# A minibinder against nucleotide-binding protein azo2183 from Azoarcus sp.

Our target: MPSFDITSEVDEPSLRNSVDVANSKIAGRHDFKGTSANVELKEKLMTLYGDSDFQLDQMKAILLPEMTKKKVDVRCLEYGDVQKVSGNKVKQEVKVRVGVDQDLAKKIVKLLKDSKLKVQAAIQGDAVRVSGAKRDVLQEAIALVKKQITDFPLQFGNFRD

Our starting binder: QSSDFFNEDGSFTKDELRIQIIAQMVILQRIIRRINFDNEDQRELIREQIEDIIELLQELVEQ

Predicted structure:
């Protein structure tokens, strides 16, 4: 039976590269000299450190274009609240979301079920597998998901007969 | 079928360009609301953001 997978992947080397370039630009700015401005990336968690929330926004103005240049979809970022830390400085945790989580997977399954398209959708770990008898109906399913899920990066692949 | 940032020729899709441009414009708006226009370093930051956004907009218009 024809099938494909809905996934969400982040190329870790490209993400690391974008953070490293952003930090190099941050370190080179005259107005950031002597401040706590820095982007820390540990696995799937970024932490932005700065002297003020305004500086955090300036750092995002440097970071997000670098991510785009390295082909990392900025929609993978989930911003936490800005927290005050010692010395009147701030930090902001930014989660790098990878994979289709259970809530999103359930939303996709329900979306496809409610569409009346003749497909079956099953949650498989951090992905959703979609199957059906007709390839053109699978293409309709892809189009529907792309249209309705716009706030998170998805990939459609692993096509099988 | 492409779920990536890119068309088959390696260019950004129009939908992806729109998303990236909007994300960068949101940050630009937050900067502009609080910027000191007499500060040269802050003006340079905005100039760099504008150049990056313009490059994406030019790519969108040319598709």
């Amino acid at each position: 039976m024809p099938s494909f997978d809905i996934t969400s992947e982040v190329d870790e080397p490209s993400l690391r590269n974008s953070v490293d370039v952003a930090n190099s630009k941050i370190a080179g700015r005259h107005d950031f000299k002597g401040t706590s401005a820095n982007v820390e990336l540990k696995e799937k968690l970024m932490t932005l450190y700065g002297d003020s929330d305004f500086q955090l926004d300036q750092m995002k103005a440097i970071l997000l274009p670098e991510m785009t240049k390295k082909k990392v979809d900025v929609r993978c970022l989930e911003y936490g609240d800005v927290q005050k830390v010692s010395g009147n400085k701030v930090k902001q945790e930014v989660k790098v979301r990878v994979g289709v989580d259970q809530d999103l997977a359930k939303k996709i399954v329900k979306l496809l079920k409610d569409s009346k398209l003749k497909v079956q959708a099953a949650i498989q770990g951090d992905a959703v597998r979609v199957s059906g008898a007709k390839r053109d109906v699978l293409q309709e399913a892809i189009a529907l998901v792309k249209k309705q899920i716009t706030d998170f990066p998805l990939q459609f692949g692993n096509f099988r007969d | 079928q492409s779920s990536d940032f890119f068309n088959e020729d390696g260019s950004f899709t129009k939908d992806e360009l729109r998303i990236q441009i909007i994300a960068q414009m949101v940050i630009l708006q937050r900067i502009i609301r609080r910027i000191n226009f007499d500060n040269e370093d802050q003006r340079e930051l905005i100039r760099e953001q504008i150049e990056d956004i313009i490059e994406l907009l030019q790519e969108l218009v040319e598709q």

Every structure and binding effect here is a computational prediction, with no experimental measurement behind it.

## The two helices

We begin with Gln20→Trp and Leu45→Asn on the binder, and the predicted effect on affinity is strongly detrimental. In helix 1, Gln20 hydrogen-bonds to the target's Thr68 and Asp73; in helix 2, Leu45 rests against the target's Arg29, Gln58 and Ile62. The mutant has no reliable pose, so we cannot tell which change does the damage.

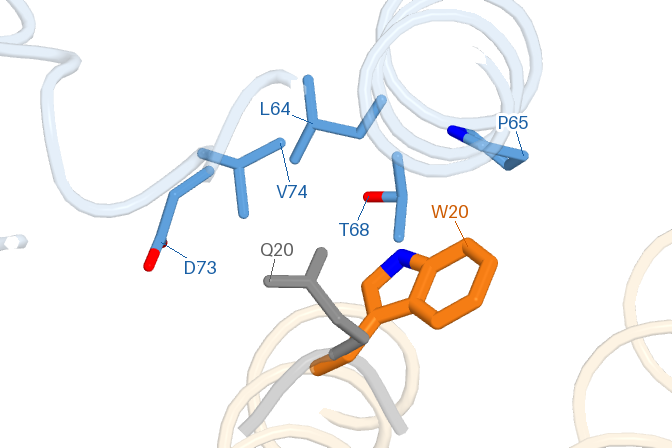
Gln20→Trp near target Thr68 and Asp73, with the old side chain gray, the new one orange and target residues blue. Here and below, any dashes link polar atoms that lie close in one sampled model; a bond that most other predictions lack is treated as absent in the text.

The effect of Ser2→Thr and Gln42→Trp on predicted binding, judged against the starting design, is a large reduction. Ser2, in the N-terminal loop, only grazes target Lys146, while Gln42 in helix 2 lies on target Phe54. Neither replacement keeps a steady contact, and the binder's Leu45 leaves target Ile62. Perhaps tryptophan is too bulky here, but the mutations are not tested separately.

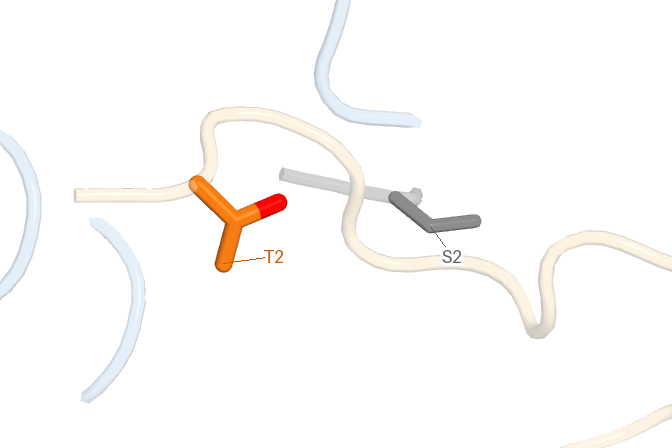
Ser2→Thr, with the old binder laid onto the new pose and no target residue near enough to draw.

Glu16→Thr, in helix 1, makes predicted binding stronger. The glutamate forms a salt bridge with target Arg75 but also sits near the negative Asp73. Threonine merely brushes target Thr68, and the pose shifts. Removing the charge repulsion may be worth more than the salt bridge. This mutant becomes the current lead.

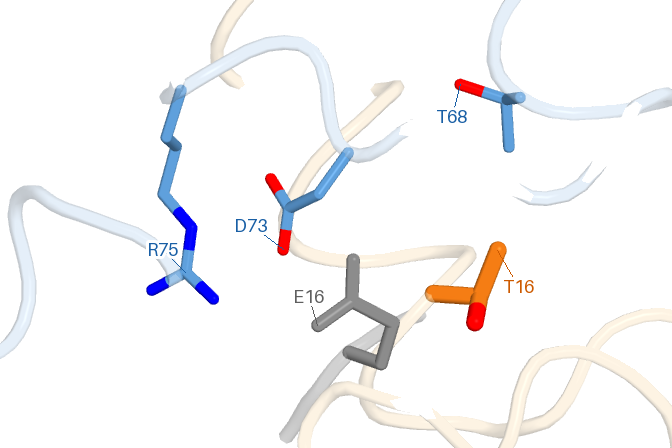
Glu16→Thr beside target Thr68, Asp73 and Arg75.

Given Arg34→Gln and Leu45→Glu, we would expect essentially unaltered binding. At the end of helix 1, Gln34 trades a salt bridge with target Asp53 for hydrogen bonds to Asp57 and the Phe54 backbone. Glu45 pairs with target Arg29 and hydrogen-bonds to Gln58, but approaches the like-charged Asp31. Gains and costs may cancel, and we keep the current lead.

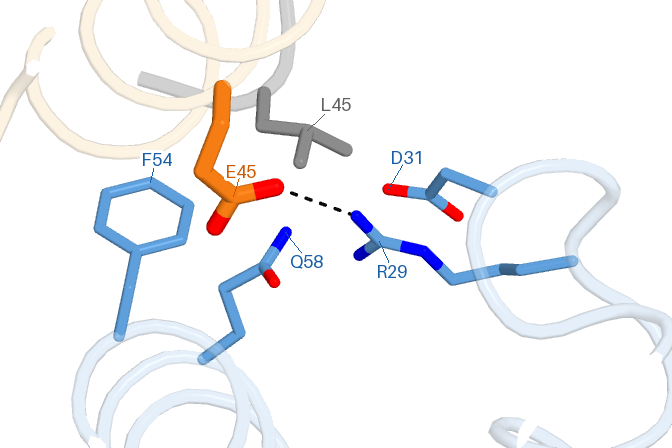
Leu45→Glu among target Arg29, Asp31, Phe54 and Gln58.

## The N-terminal loop and helix 1

Now put Phe5→Met and Gln42→Val on the binder, and predicted affinity roughly matches the current lead. Position 5 moves from the target's Lys71–Asp73 loop to Asp73, Pro153 and Gln155, while Val42 gives up Phe54. In the shifted pose, binder Ser2 and Asp4 gain backbone hydrogen bonds to target Phe156 and Leu154, but helix 1 loses contacts. We adopt neither mutation.

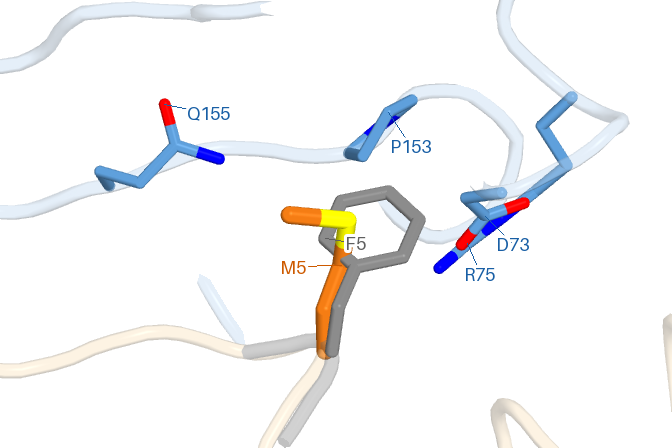
Phe5→Met near target Asp73, Pro153 and Gln155, with the old binder laid onto the new pose.

For Gln1→Ile, Arg34→Ile and Ile35→Leu, the prediction is a steep decline from the current lead. The pose shifts, and the binder's first residue moves from target Phe156 to Phe159. Ile34 touches target Phe54 but cannot pair with Asp53, and neighbouring Leu35 hardly reaches Phe54. Since glutamine is tolerated at 34, losing polar bonding there is a likelier suspect than losing charge alone.

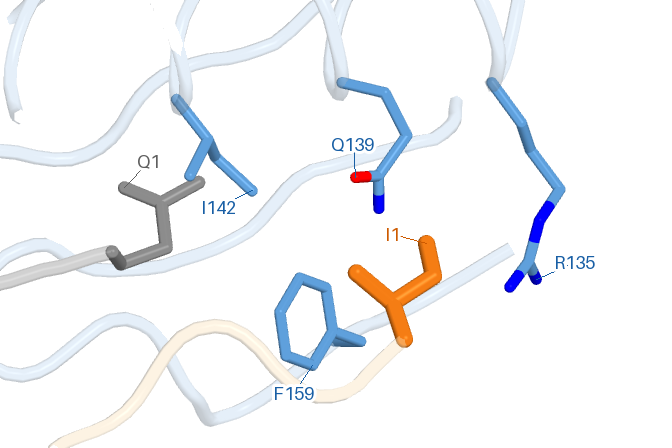
Gln1→Ile near target Ile142 and Phe159, with the old binder laid onto the new pose.

The computed effect of Gln20→Tyr, Ala23→Leu and Arg30→Asn, all in helix 1, is strongly detrimental. Tyr20 lies against target Thr68 and Asp73 without the glutamine's hydrogen bonds. Leu23 reaches target Val74 better than alanine does, but Asn30 loses the salt bridge to target Asp57, and the pose shifts. Either polar loss could contribute.

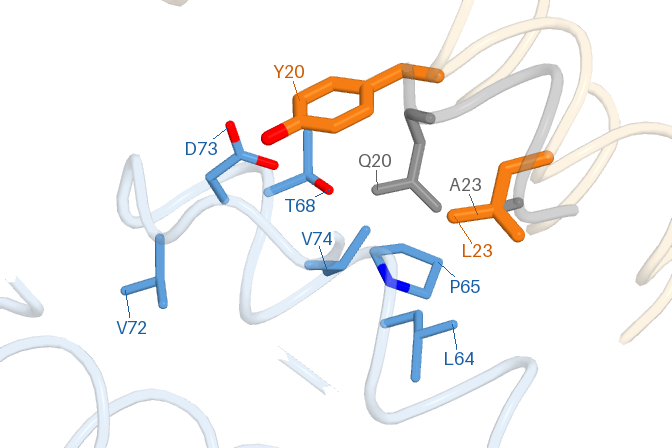
Gln20→Tyr and Ala23→Leu near target Leu64, Thr68, Asp73 and Val74.

With Gln1→Phe and Ile27→Arg, the predicted effect is a large reduction in binding. In the current lead, Gln1 touches target Phe156, and Ile27 in helix 1 nestles against target Asp57, Lys60 and Ala61. A long, positive arginine might fit poorly beside that lysine, but the mutant yields no trustworthy pose to check.

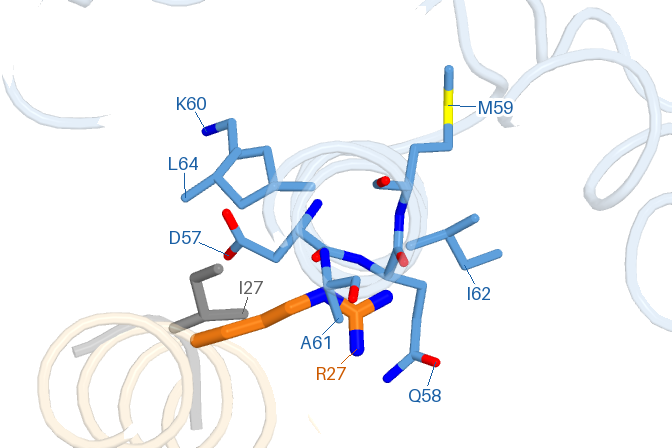
Ile27→Arg near target Asp57, Lys60 and Ala61, with the mutant laid onto the earlier design's pose.

Asp4→Ala, Phe6→Val and Gln24→Met together make modelled binding stronger. Val6 releases target Lys69 and Lys71, and Met24 in helix 1 exchanges a hydrogen bond to the target's Ala61 backbone for nonpolar contact with Pro65. As the pose shifts, binder Ser2 and Ala4 form backbone hydrogen bonds with target Phe156 and Leu154.

We have seen that pairing without a net gain, so it may not be the whole explanation. No single mutation can take the credit, and all three enter the current lead.

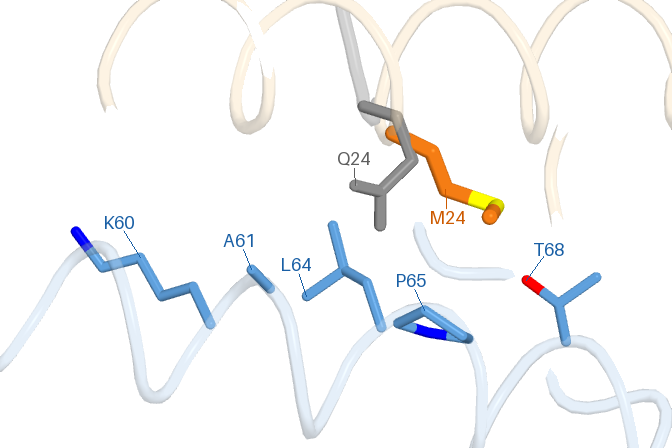
Gln24→Met beside target Ala61, Leu64, Pro65 and Thr68.

## Around target Phe54 and Asp31

Given Ile19→Trp and Ile31→Met in helix 1, we expect binding to stay about the same. Trp19 keeps target Arg75 and adds Thr150; Met31 keeps target Phe54, Asp57 and Gln58 and adds Ala61. Meanwhile, binder Ala4 loses its backbone bond. Touching more of the target need not help, and we leave both mutations behind.

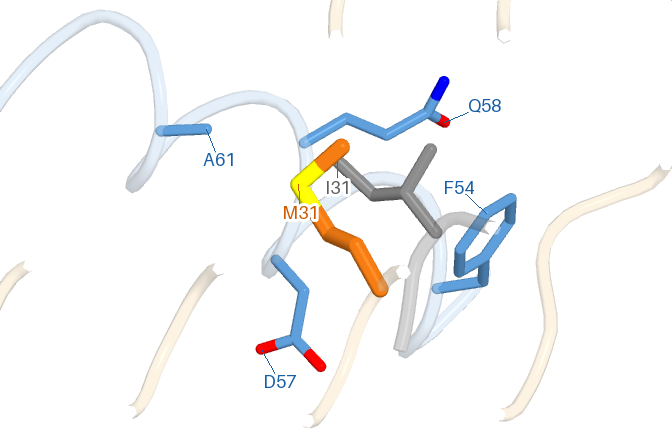
Ile31→Met against target Phe54, Asp57, Gln58 and Ala61.

With Asn39→Ser and Gln42→His, predicted affinity is level with the current lead. Asn39, in the loop between the helices, hydrogen-bonds to target Asp31, and serine does not. His42 picks up a bond to that aspartate while staying on target Phe54, which plausibly compensates. The current lead stands.

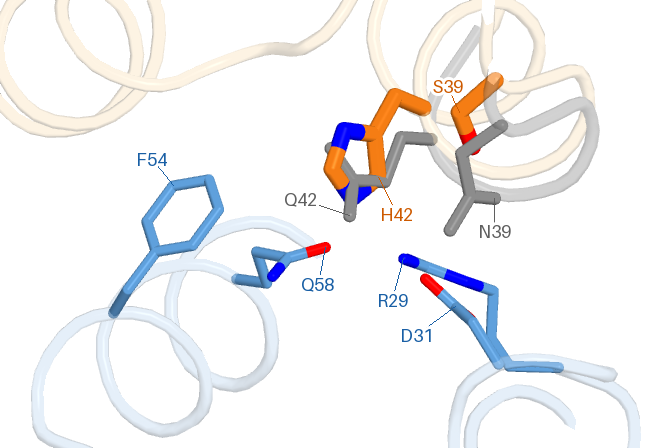
Gln42→His and Asn39→Ser near target Arg29, Asp31, Phe54 and Gln58.

## Around target Thr68 and Asp73

For Gln20→His and Ile35→Met, the prediction is an improvement over the current lead. Histidine keeps the glutamine's hydrogen bond to the target's Val74 backbone, swaps one to Asp73 for one to Thr68, and lays its ring against all three residues. Position 35 only skims target Phe54 either way. That points to His20, though it is not tested alone, and we carry both forward.

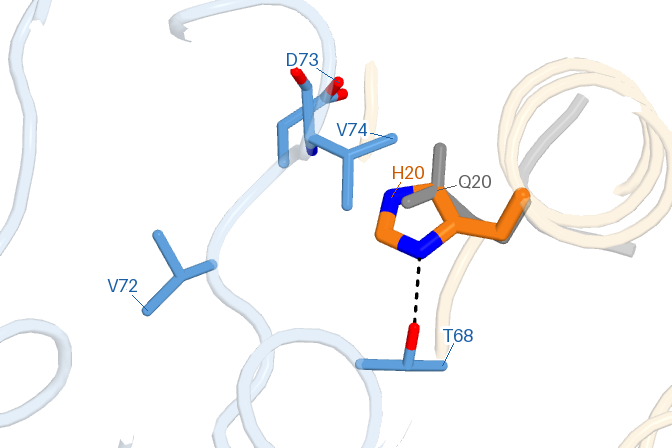
Gln20→His among target Thr68, Val72, Asp73 and Val74.

The predicted effect of Phe5→Ile, Ala23→Ile and Asp41→Ile is detrimental. Ile5 keeps the phenylalanine's partners, and Ile23 gains contact with target Val74, but binder His20 loses its bond to the Val74 backbone. At the start of helix 2, Ile41 removes a like charge near target Asp31 yet forfeits hydrogen bonds with Arg29 and His30. Those lost bonds may outweigh the added packing.

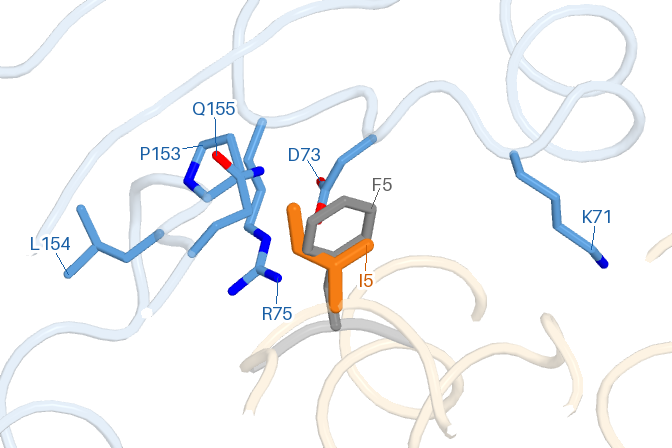
Phe5→Ile beside target Asp73, Pro153 and Gln155.

Judged against the current lead, Phe12→Trp, His20→Phe and Arg34→Met bring a large reduction in predicted binding. The loop residue Phe12 normally covers target Thr68 and Lys71. Phenylalanine cannot make His20's side-chain hydrogen bonds, and methionine cannot pair with target Asp53. No dependable pose emerges, so the cause stays open.

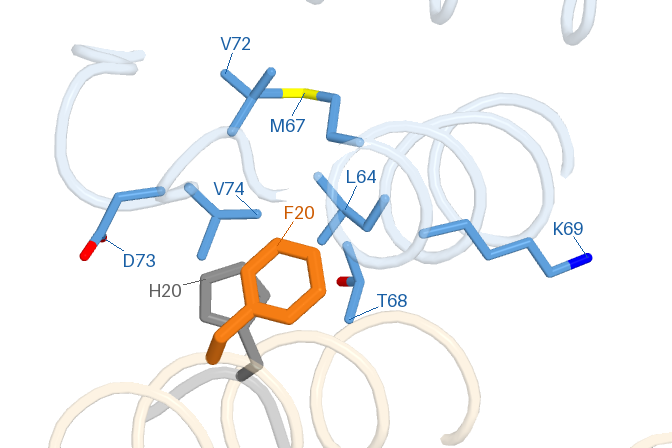
His20→Phe near target Thr68, Asp73 and Val74, with the mutant laid onto the earlier design's pose.

His20→Leu by itself makes predicted binding much weaker. Leucine touches only target Thr68, and the hydrogen bonds to Thr68 and Val74 vanish. The binder's Ala4 and Phe5 also lose their hold on the target's Pro153–Gln155 stretch. With tryptophan, tyrosine and phenylalanine all appearing in poor mutants, we can infer that position 20 suits a modestly sized hydrogen-bonding side chain.

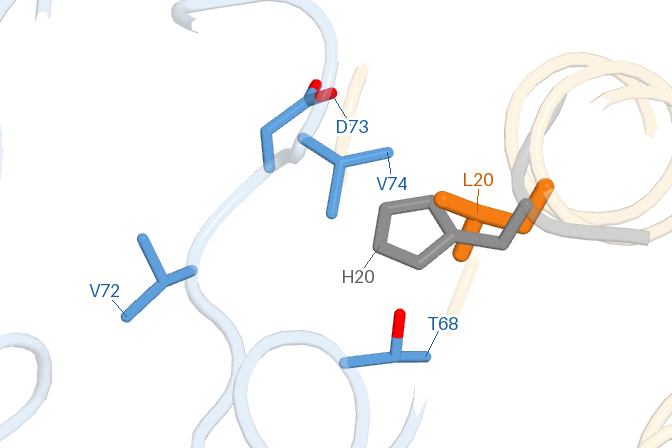
His20→Leu beside target Thr68, Asp73 and Val74.

## The N-terminal loop and helix 2

Given Ser3→Asn and Asp15→Glu, we would expect no real change in binding. Asn3 rests on target Gln155, which serine only brushes, and position 15 in helix 1 has no lasting target contact with either acid. Both sites seem peripheral, and we keep neither change.

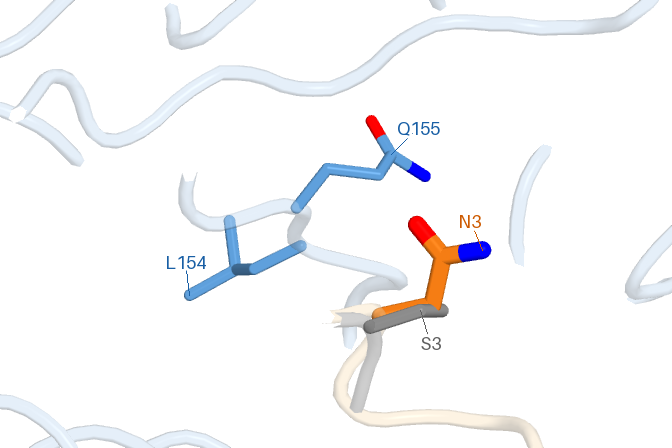
Ser3→Asn near target Leu154 and Gln155.

Put Leu45→Trp on the binder, and predicted affinity falls far below the current lead. The larger ring keeps target Arg29 and Gln58 but meets Ala61 instead of Ile62, and binder Arg30 loses its packing against target Asp57. Because glutamate is tolerated at 45 in an earlier mutant, bulk or shape looks like the problem.

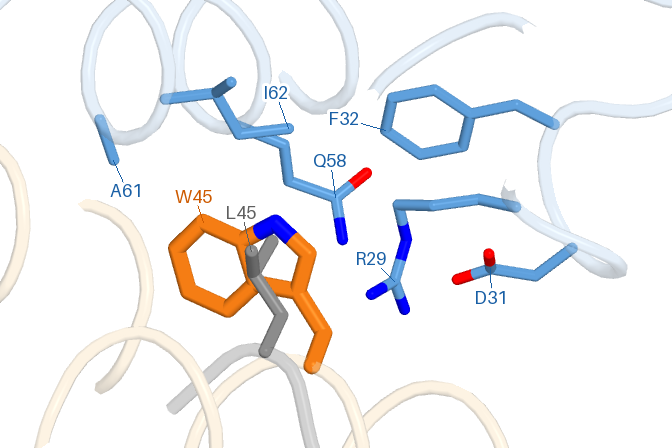
Leu45→Trp among target Arg29, Gln58, Ala61 and Ile62.

For Ser2→Met, Phe12→Val and Arg30→Asn, the forecast is a sharp decline in affinity. Met2 preserves the backbone bond to target Phe156 and adds packing on Ile142 and Phe156. However, Val12 no longer reaches target Thr68 and Lys71, and Asn30 again gives up the salt bridge to target Asp57. Both shortened side chains are plausible causes.

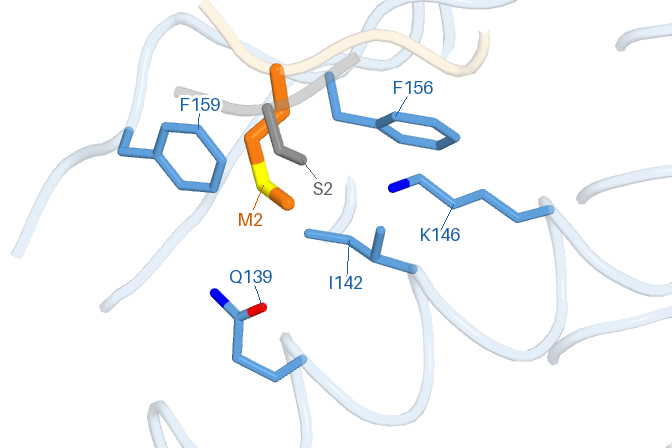
Ser2→Met near target Ile142, Lys146 and Phe156.

Gln1→Ser has no appreciable predicted effect on affinity. Both side chains only skim target Phe156 and Gly157, so there is probably little to gain or lose, and Gln1 stays.

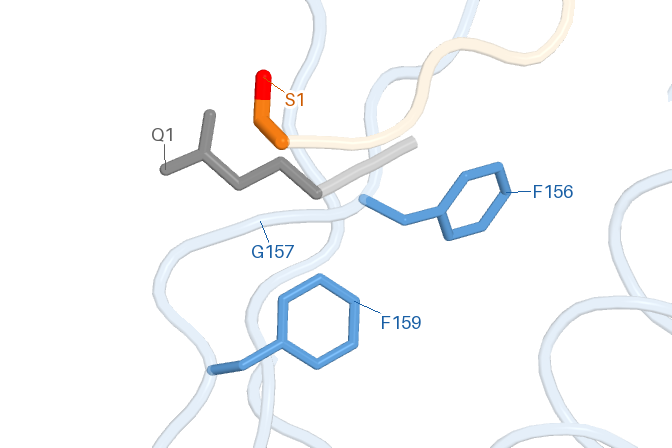
Gln1→Ser near target Phe156, Gly157 and Phe159.

## What this target wants

The best design carries Asp4→Ala, Phe6→Val, Glu16→Thr, Gln20→His, Gln24→Met and Ile35→Met. Its interface is modelled confidently, and its predicted binding is far better than the starting binder's.

Its sequence: QSSAFVNEDGSFTKDTLRIHIIAMMVILQRIIRRMNFDNEDQRELIREQIEDIIELLQELVEQ

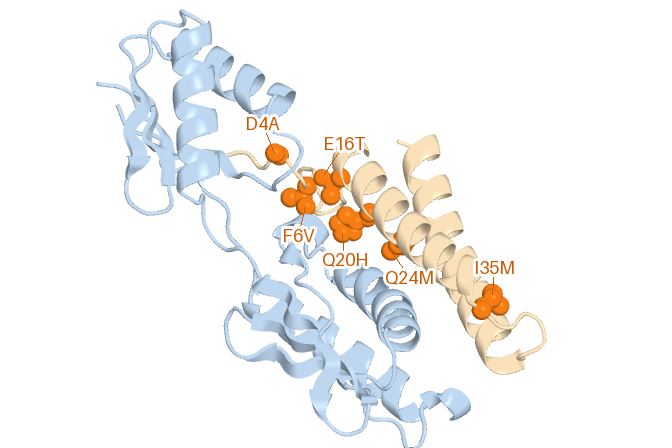
The final complex, with the target pale blue, the binder pale orange and side chains that differ from the start as orange spheres.

The predictions favor a compact hydrogen-bonding residue at binder position 20, such as histidine, facing target Thr68 and Val74. At 16 they prefer threonine to an acid near target Asp73; in the final model, Thr16 hydrogen-bonds to target Arg75. At 45 they favor a medium-sized side chain such as leucine.

The remaining preferences are less certain, because they come from combined mutations. The favored design packs nonpolar Phe12, Met24, Ile27 and Ile31 along the target's surface from Phe54 to Lys71. Its Arg30 and polar position 34 meet target Asp57 and Asp53, and its Asp41 hydrogen-bonds with target Arg29 and His30. Its N-terminal backbone pairs with target Leu154 and Phe156, with Phe5 lying alongside.

Above all, the predictions argue against leucine or large aromatics at 20 and tryptophan at 45. More tentatively, they disfavor tryptophan at 42, arginine at 27, shorter side chains at 12 and 30, and nonpolar replacements at 34 and 41.